Researcher: The starting design is a nanobody against hydantoin racemase from Oceanisphaera.

Target: MLILEELTIKHLILINPNGNSDATAAMVEQAQNVLGPNVRVTGKTNTQAPTLLATPADMQLAEQGVLALGLQAAQALTDLEKTGAIIIAAFSDPGLLELRAQVSMPVLGIGESALLEAAALYDRFGIVTITPDADLLASFDDQTQALGLSDQYCGARVTEGDAQLLLASTELLDAALSAAIRESMMDGAQAIILGGGPLSAAAARLQSQFDVPLINPVAAAARAAFKD

Nanobody: DVQLQESGGGLVQAGGSLRLSCAASGSFWSAWLMGWWRQAPGKEREFVARIFFGDIYRLADSVKGRFTISIDSAENTLALQMNRLKPEDTAVYYCFAYSFGSYWGQGTQVTVSS

A model of the two together, with the target as the first chain:
């Protein structure tokens, strides 16, 4: 029983490109909930990067850490003959294509996974985020264009208010997100991606208030990791 | 590196049919996203048909009921069957796929005469 269980268990390695270990633990929990007990989710935090990726130099550290941790994880899975997949857990998918080109198991980005899921299942989709982070906003446009999904993309809506104050209060965050979600629905979105790691728990809290699905990017990547 | 090559375009009278094919290098057709876009003269490139995850199909409203997208296992190609063609279907048709990046074919001309 135990030997058979270990031989059939799949492994998901979630790599957080920034240095925030609490965020890594939260995203691991979310992926684990989606995948259930037959997949073991393990988190890796890029401690060489800041906890917030704000500059081009920060993004270079994120990409370097993703590649280093990803190659280590892929080698460990191969050495132990384990079936596995790797998730890059920042919406801009830093280092994704470079890592994917160098390893034999599936490598998925939460950004690409959310976009592909939204576009596959719904005619129009939008993205809601809490900060006007220029790199994050640019990545939304770049990613949708690179995937050929511009015809289905309604654009991004950013919450009003200071992001740090919003993150300090669940009540303020949920109110600001609800307003931005309604704006995205007015843009024609039939599914709304909550674009950013801190927003993952909000998707579950807010879903009952809206008739359109609120897509958690970590959950989308987890759903895609072992597909076919 | 993936290279996509379209074939099957040409001139056809309104009401006619054409079948476009797209060949790719390698074991490509399990890619997450693949499909067809088109560009008419003076217009922006527009979506025609695509397959997500090998099994979820989407078609533009303007071609529903007339076009079918498929993977041809025997030919190892992505196909677009175009029936009941109209003059407004005249365009360059591009094969697109997402794997290790975004890849576009060179395009094949479809001309539908009235």
């Amino acid at each position: 029983m135990l030997i058979l269980e270990e031989l059939t268990i799949k492994h998901l390695i979630l790599i957080n490109p920034n240095g925030n270990s609490d965020a890594t633990a939260a995203m691991v929990e979310q992926a684990q909930n989606v995948l259930g007990p037959n997949v073991r989710v393990t988190g890796k935090t890029n401690t060489q990067a800041p906890t917030l990726l704000a500059t081009p130099a920060d993004m270079q550290l994120a990409e370097q850490g993703v590649l280093a941790l990803g190659l280590q994880a892929a080698q460990a899975l191969t050495d132990l003959e384990k079936t596995g997949a790797i998730i890059i857990a920042a919406f801009s998918d830093p280092g994704l294509l470079e890592l994917r080109a160098q390893v034999s198991m599936p490598v998925l980005g939460i950004g690409e996974s959310a976009l592909l899921e939204a576009a596959a299942l719904y005619d129009r989709f939008g993205i809601v985020t809490i900060t006007p982070d220029a790199d994050l906003l640019a990545s939304f446009d770049d990613q949708t264009q690179a995937l050929g999904l511009s015809d289905q993309y309604c654009g991004a809506r950013v919450t009003e208010g200071d992001a740090q104050l919003l993150l300090a209060s669940t009540e303020l965050l949920d109110a600001a997100l609800s307003a931005a979600i309604r704006e995205s629905m007015m843009d024609g979105a039939q599914a709304i991606i909550l674009g950013g790691g801190p927003l993952s728990a909000a998707a579950a809290r807010l879903q009952s208030q809206f008739d359109v699905p609120l897509i958690n990017p970590v959950a989308a990547a987890a759903r895609a990791a072992f597909k076919d | 590196d993936v290279q996509l090559q379209e074939s099957g375009g040409g001139l056809v009278q309104a009401g006619g049919s054409l079948r476009l094919s797209c060949a790719a290098s390698g074991s490509f057709w399990s890619a997450w996203l693949m499909g067809w876009w088109r560009q008419a003269p003076g217009k922006e490139r527009e979506f025609v048909a695509r397959i997500f995850f090998g099994d979820i199909y989407r078609l533009a409203d303007s071609v529903k009921g007339r076009f079918t997208i498929s993977i041809d296992s025997a030919e190892n190609t992505l196909a677009l069957q175009m029936n009941r063609l109209k003059p407004e279907d005249t365009a360059v048709y591009y094969c697109f796929a997402y794997s290790f990046g975004s890849y576009w074919g060179q395009g094949t001309q479809v001309t539908v005469s009235s």

How does it sit?

Modeller: Structures and outcomes here are all computed predictions, not measurements. Numbering runs sequentially along each chain, without an antibody scheme. The binder's W32 and L33 in CDR1 and F52, F53 and I56 in CDR2 cover a helical patch around target L116 and A120. In CDR3, F96 and Y98 rest against target L147, while framework W37 and F47 meet target G148 and D151. Binder R50 and R58 form salt bridges with target D151 and D123, respectively.

Researcher: Binder W32 touches target L108, E112 and L116. Is W32D predicted to outperform the starting design?

Modeller: No, it is on par, so the start stays. Aspartate keeps only target L116, while binder L33 loses target L116 and binder F53 loses target K227. The large ring appears dispensable.

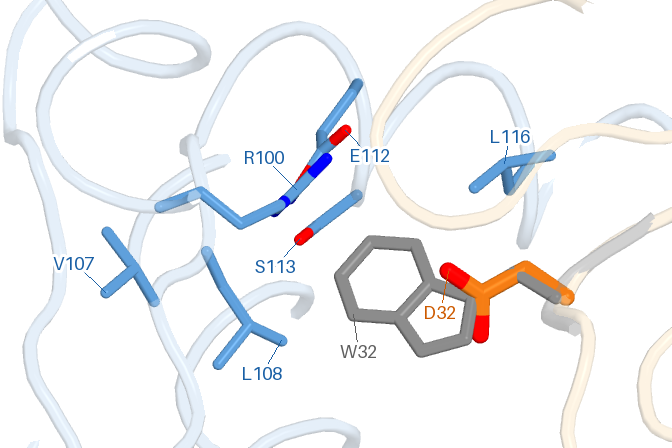
W32D near target L108, E112 and L116, with the old side chain gray, the new one orange and target residues blue. In every panel, a dashed line is a polar contact in that particular model; the text follows the consensus of the predictions, so the two can differ.

Researcher: Binder L33 lies against target L116. With L33D as the only difference, would binding remain the same?

Modeller: No, predicted binding falls sharply, and the nanobody has no reliable placement. A charge is probably costly beside that hydrophobic leucine.

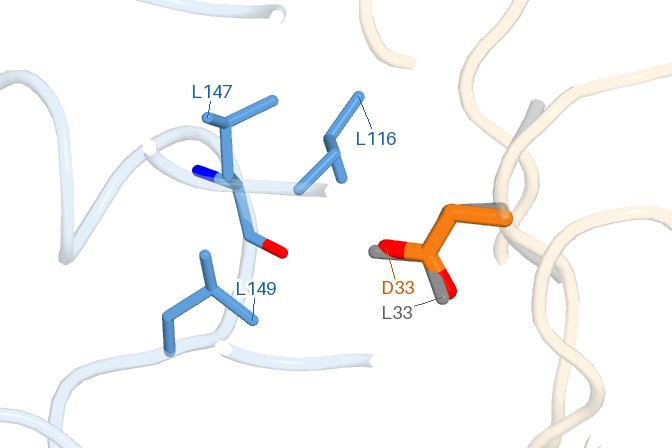
L33D with target L116, L147 and L149.

Researcher: Binder F53 touches target L116 and K227, and R58 meets target Y122 and D123. Does F53Y/R58P leave affinity intact?

Modeller: No, predicted affinity drops steeply, with no dependable pose. Proline removes a salt bridge and may distort the backbone, but the added hydroxyl could also contribute.

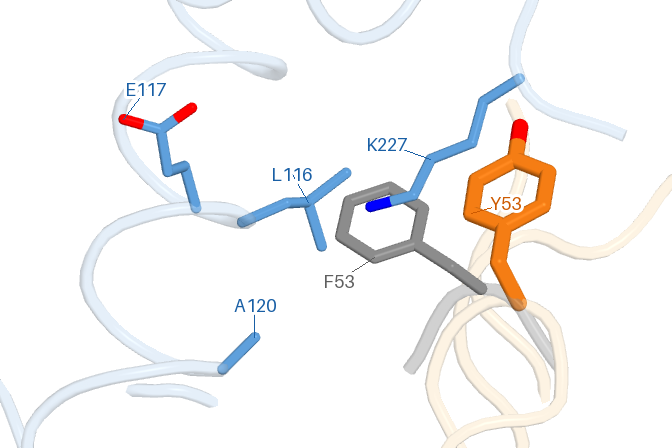
F53Y laid onto the earlier design's pose, near target L116, A120 and K227.

Researcher: L33R/G101T replaces the leucine beside target L116 and a CDR3 glycine that grazes target L97. Is that likely to harm binding?

Modeller: Yes, severe harm is predicted, and the binding position becomes uncertain. Another charge at position 33 is a plausible cause, though the threonine's effect cannot be separated.

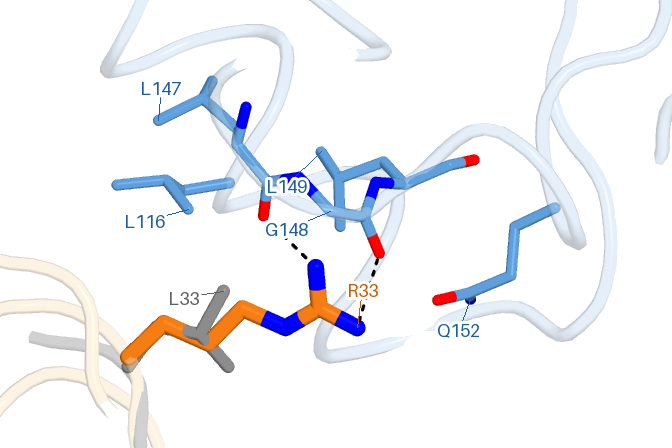
L33R with target L116, L147 and L149.

Researcher: Binder R58 leans on target Y122 and pairs with D123. Does R58L alone outperform the start?

Modeller: No, it is predicted to do far worse, and no convincing pose emerges. Leucine probably suits this polar edge poorly, bringing bulk without arginine's charge or hydrogen bonds.

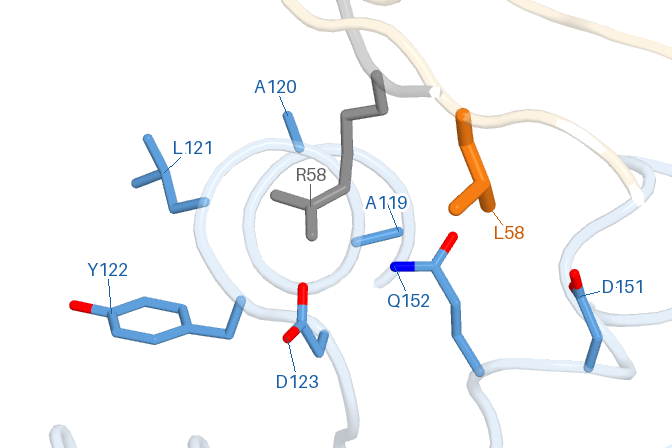
R58L with target Y122, D123 and Q152.

Researcher: If L33V, shortening the side chain against target L116, were the only difference, would binding stay the same?

Modeller: No, predicted binding increases, making this the best design so far. Valine only brushes target L116 and L147. Binder F96 gains target G148, and binder F53 loses target K227. A smaller, still hydrophobic residue may let its neighbours settle better.

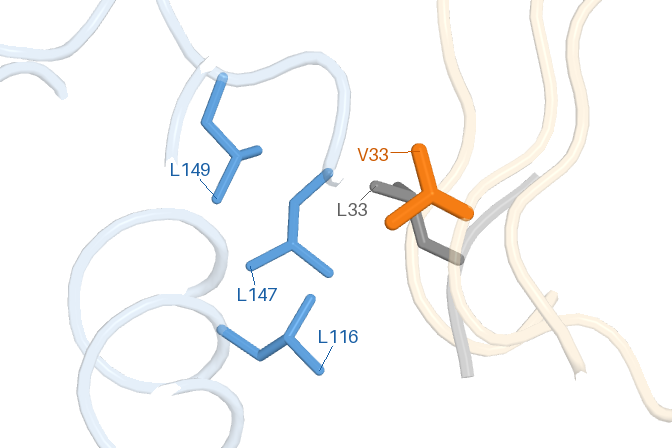
L33V with target L116, L147 and L149.

Researcher: With V33 carried forward, binder A31 in CDR1 has no lasting target contact. Does A31F leave affinity intact?

Modeller: No, modelled affinity drops. Phenylalanine finds no steady partner either, so the contacts do not explain the loss.

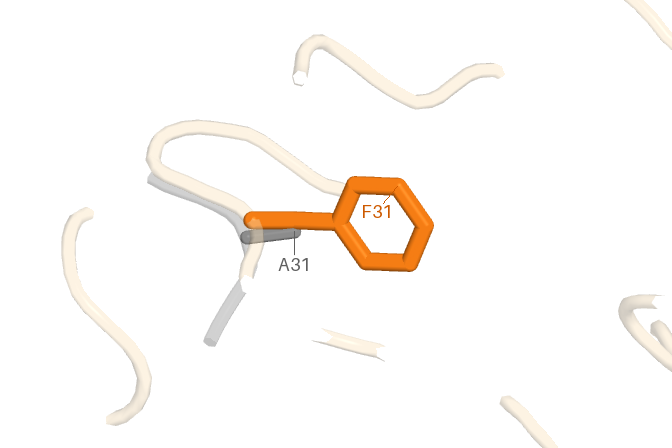
A31F, with no target residue close enough to draw.

Researcher: Binder F52 covers target A119, A120 and L149, and the backbone of binder S99 hydrogen-bonds to target R100. Is F52S/S99G likely to be harmful?

Modeller: Yes, a large loss is predicted, leaving no trustworthy pose. Serine may strip away hydrophobic packing and glycine may loosen CDR3; either could be responsible.

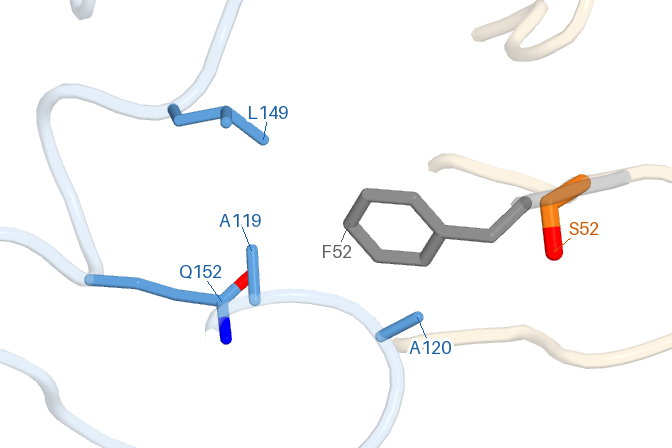
F52S laid onto the earlier design's pose, near target A119, A120 and L149.

Researcher: Binder W32 now touches target R100, L108, E112 and L116, while R58 hydrogen-bonds to the target backbone at A119 and A120. Does W32E/R58G beat the best design so far?

Modeller: No, predicted performance is level, and neither swap is kept. Glutamate touches target L116 but sits near the like-charged E112, and glycine makes no steady contact. Binder R50 and Y98 gain packing against target Q152 and E112, respectively, which may compensate. Arginine at 58 is apparently not essential in this combination.

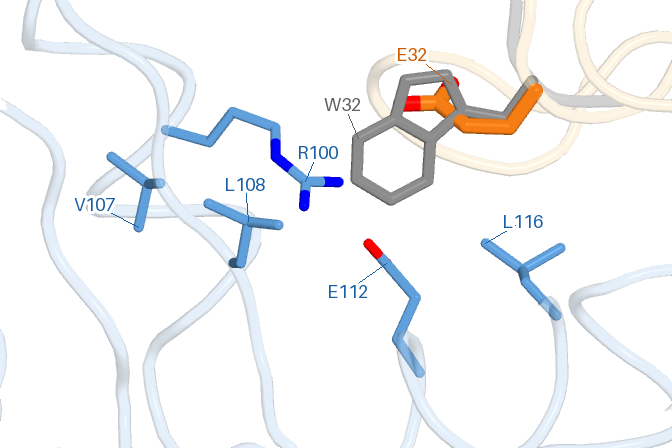
W32E with target R100, L108, E112 and L116.

Researcher: W32D/F100R replaces that same tryptophan and binder F100, which rests on target R100. Would binding remain the same?

Modeller: No, it is predicted to increase, and both swaps join V33. Binder D32 touches target L116. The new arginine lies against target R100 and hydrogen-bonds to its backbone, which may offset their like charges. W32D was neutral earlier, hinting at F100R as the cause, but neither is isolated on this background.

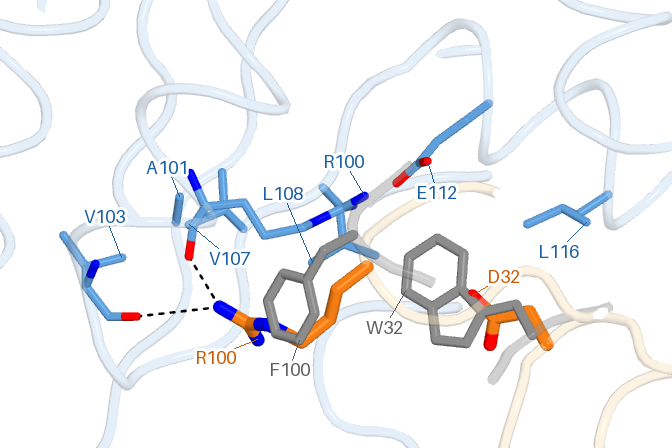
W32D/F100R with target R100, A101, E112 and L116.

Researcher: Binder R58 still bonds to the target backbone at A119 and A120. Does R58Y preserve affinity?

Modeller: No, computed affinity drops. Tyrosine lies against target D123 and Q152 without those bonds. Binder R50 gains target L149, while binder D32 nears the negative target E112. As with leucine, a bulky uncharged replacement seems a poor fit.

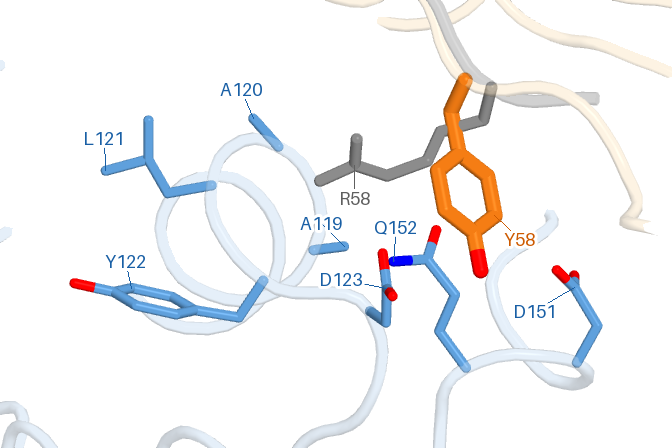
R58Y with target A119, A120, D123 and Q152.

Researcher: Binder F53 sits on target L116 and A120. Is F53L likely to hurt?

Modeller: Yes, predicted binding weakens. Leucine loses steady contact with the target, although binder R50 gains target L149. The ring's reach probably matters here.

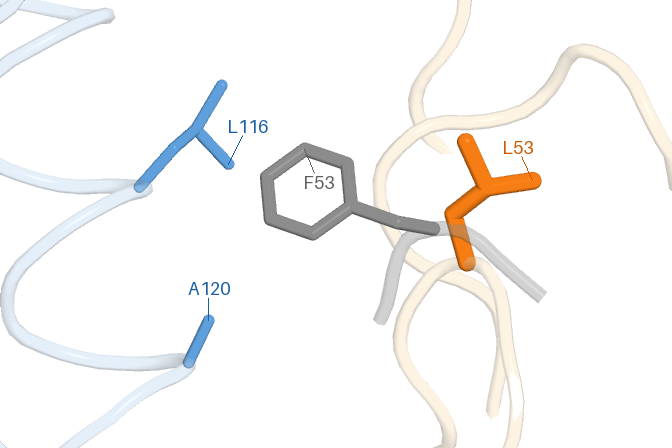
F53L with target L116 and A120.

Researcher: Binder Y98 hydrogen-bonds to target R100 and E112 and touches L147. Does Y98N outperform the best design so far?

Modeller: No, it is predicted to underperform. Asparagine keeps target L147 and bonds to the backbone of A146, but seems too short for tyrosine's polar partners. Binder F53 also loses target A120, and binder D32 approaches target E112.

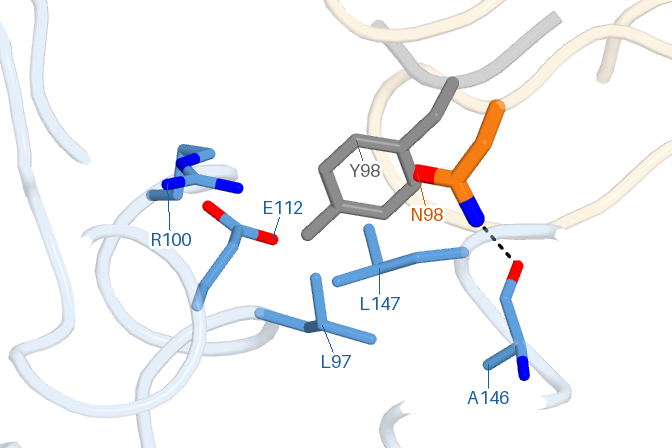
Y98N with target R100, E112, A146 and L147.

Researcher: Binder F96 covers target L147 and G148, and binder R100 contacts target R100. With F96Y/R100E, would binding hold steady?

Modeller: No, predicted binding decreases greatly. Tyrosine keeps target L147 and bonds to the backbone of A146, while glutamate merely skims target L97. The opposite charge thus yields no salt bridge with target R100. Losing the arginine's contacts may matter, but so may adding the hydroxyl.

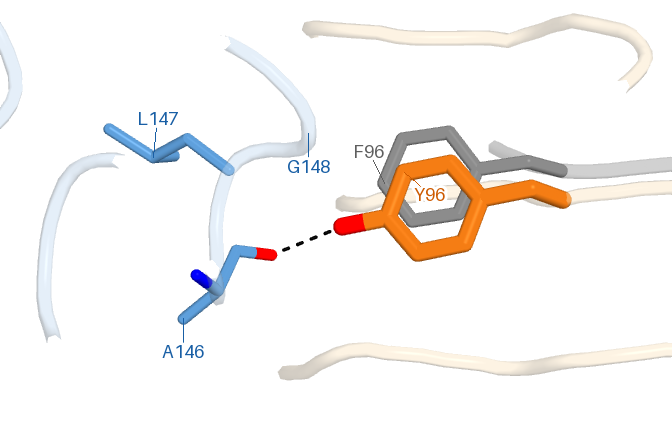
F96Y with target A146, L147 and G148.

Researcher: Binder F52 touches target A119, A120 and L149. Does F52I leave affinity intact?

Modeller: Predicted affinity actually increases, so this becomes the best design so far. Isoleucine keeps both target alanines, and binder R50 takes up target L149. A compact hydrophobic side chain may fit this helix surface more comfortably.

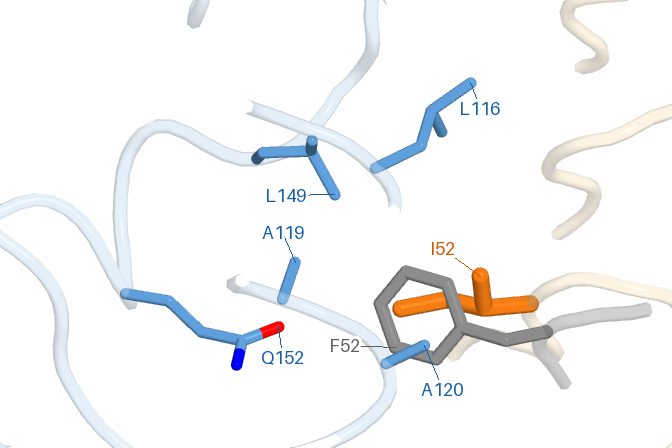
F52I with target A119, A120 and L149.

Researcher: Binder A31 still has no steady target partner. Is A31L likely to be harmful?

Modeller: Yes, predicted binding falls. Leucine makes no lasting contact either. Binder S99 gains a backbone hydrogen bond to target R100, while binder R58 loses its bond to target A120. Extra bulk may shift the loops indirectly.

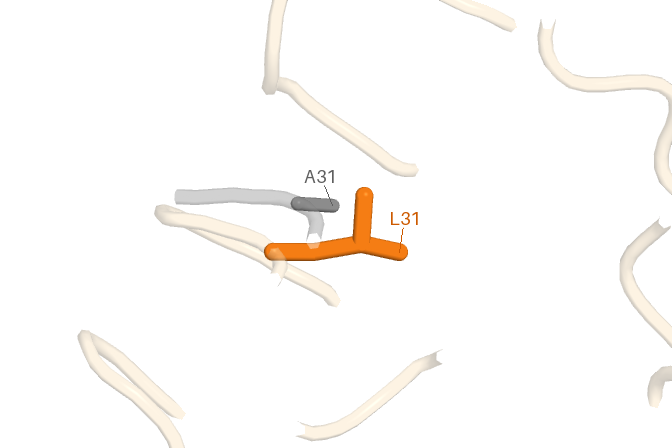
A31L, with no target residue close enough to draw.

Researcher: Neither A31 nor M34 in the binder's CDR1 steadily touches the target. Does A31F/M34I outperform the best design so far?

Modeller: No, it is predicted to fall far behind. Neither new residue engages the target, so contacts offer no explanation. A31F hurt on an earlier background, and M34I may add to that cost.

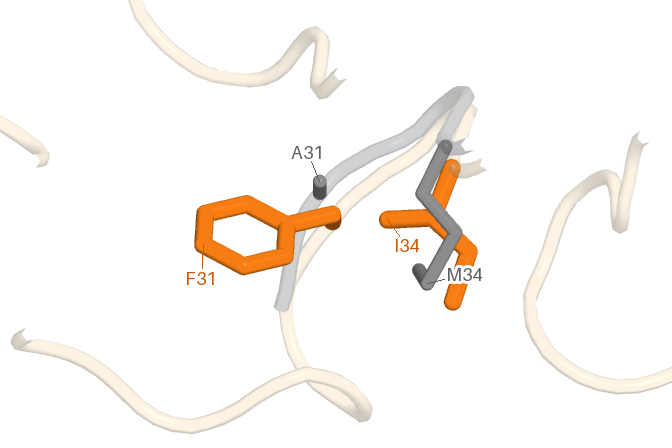
A31F/M34I, with no target residue close enough to draw.

Researcher: Which design is best overall?

Modeller: W32D/L33V/F52I/F100R, which has a confidently modelled interface and is predicted to bind far better than the start.

Its sequence: DVQLQESGGGLVQAGGSLRLSCAASGSFWSADVMGWWRQAPGKEREFVARIIFGDIYRLADSVKGRFTISIDSAENTLALQMNRLKPEDTAVYYCFAYSRGSYWGQGTQVTVSS

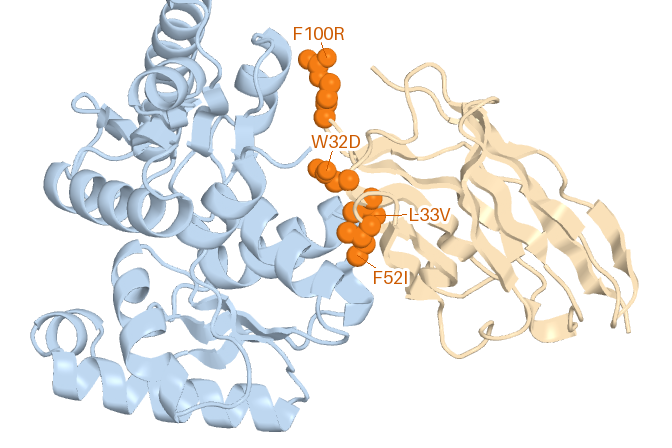
The final complex, with the target pale blue, the binder pale orange and side chains that differ from the start as orange spheres.

Researcher: What does this target want from a binder?

Modeller: The predictions favor hydrophobic cover of the right size over target L116, A119 and A120: valine at binder 33, isoleucine at 52 and phenylalanine at 53. Binder F96 and Y98 cover target L147, with the tyrosine also reaching target E112. Around them, the predictions favor arginine at binder 58, bonding to the target backbone, and probably at binder 100, against target R100. Position 32 tolerates a small acidic residue.

Binder R50 ties together target G148, L149, D151 and Q152, and binder W37, F47, I56 and S102 add contacts, though no swap tests these five.

The predictions argue against charge at binder 33, leucine or tyrosine at 58, shorter replacements for the rings at 53 and 98, and bulk at 31, even though that position makes no steady target contact. They also disfavor F52S/S99G and F96Y/R100E as pairs.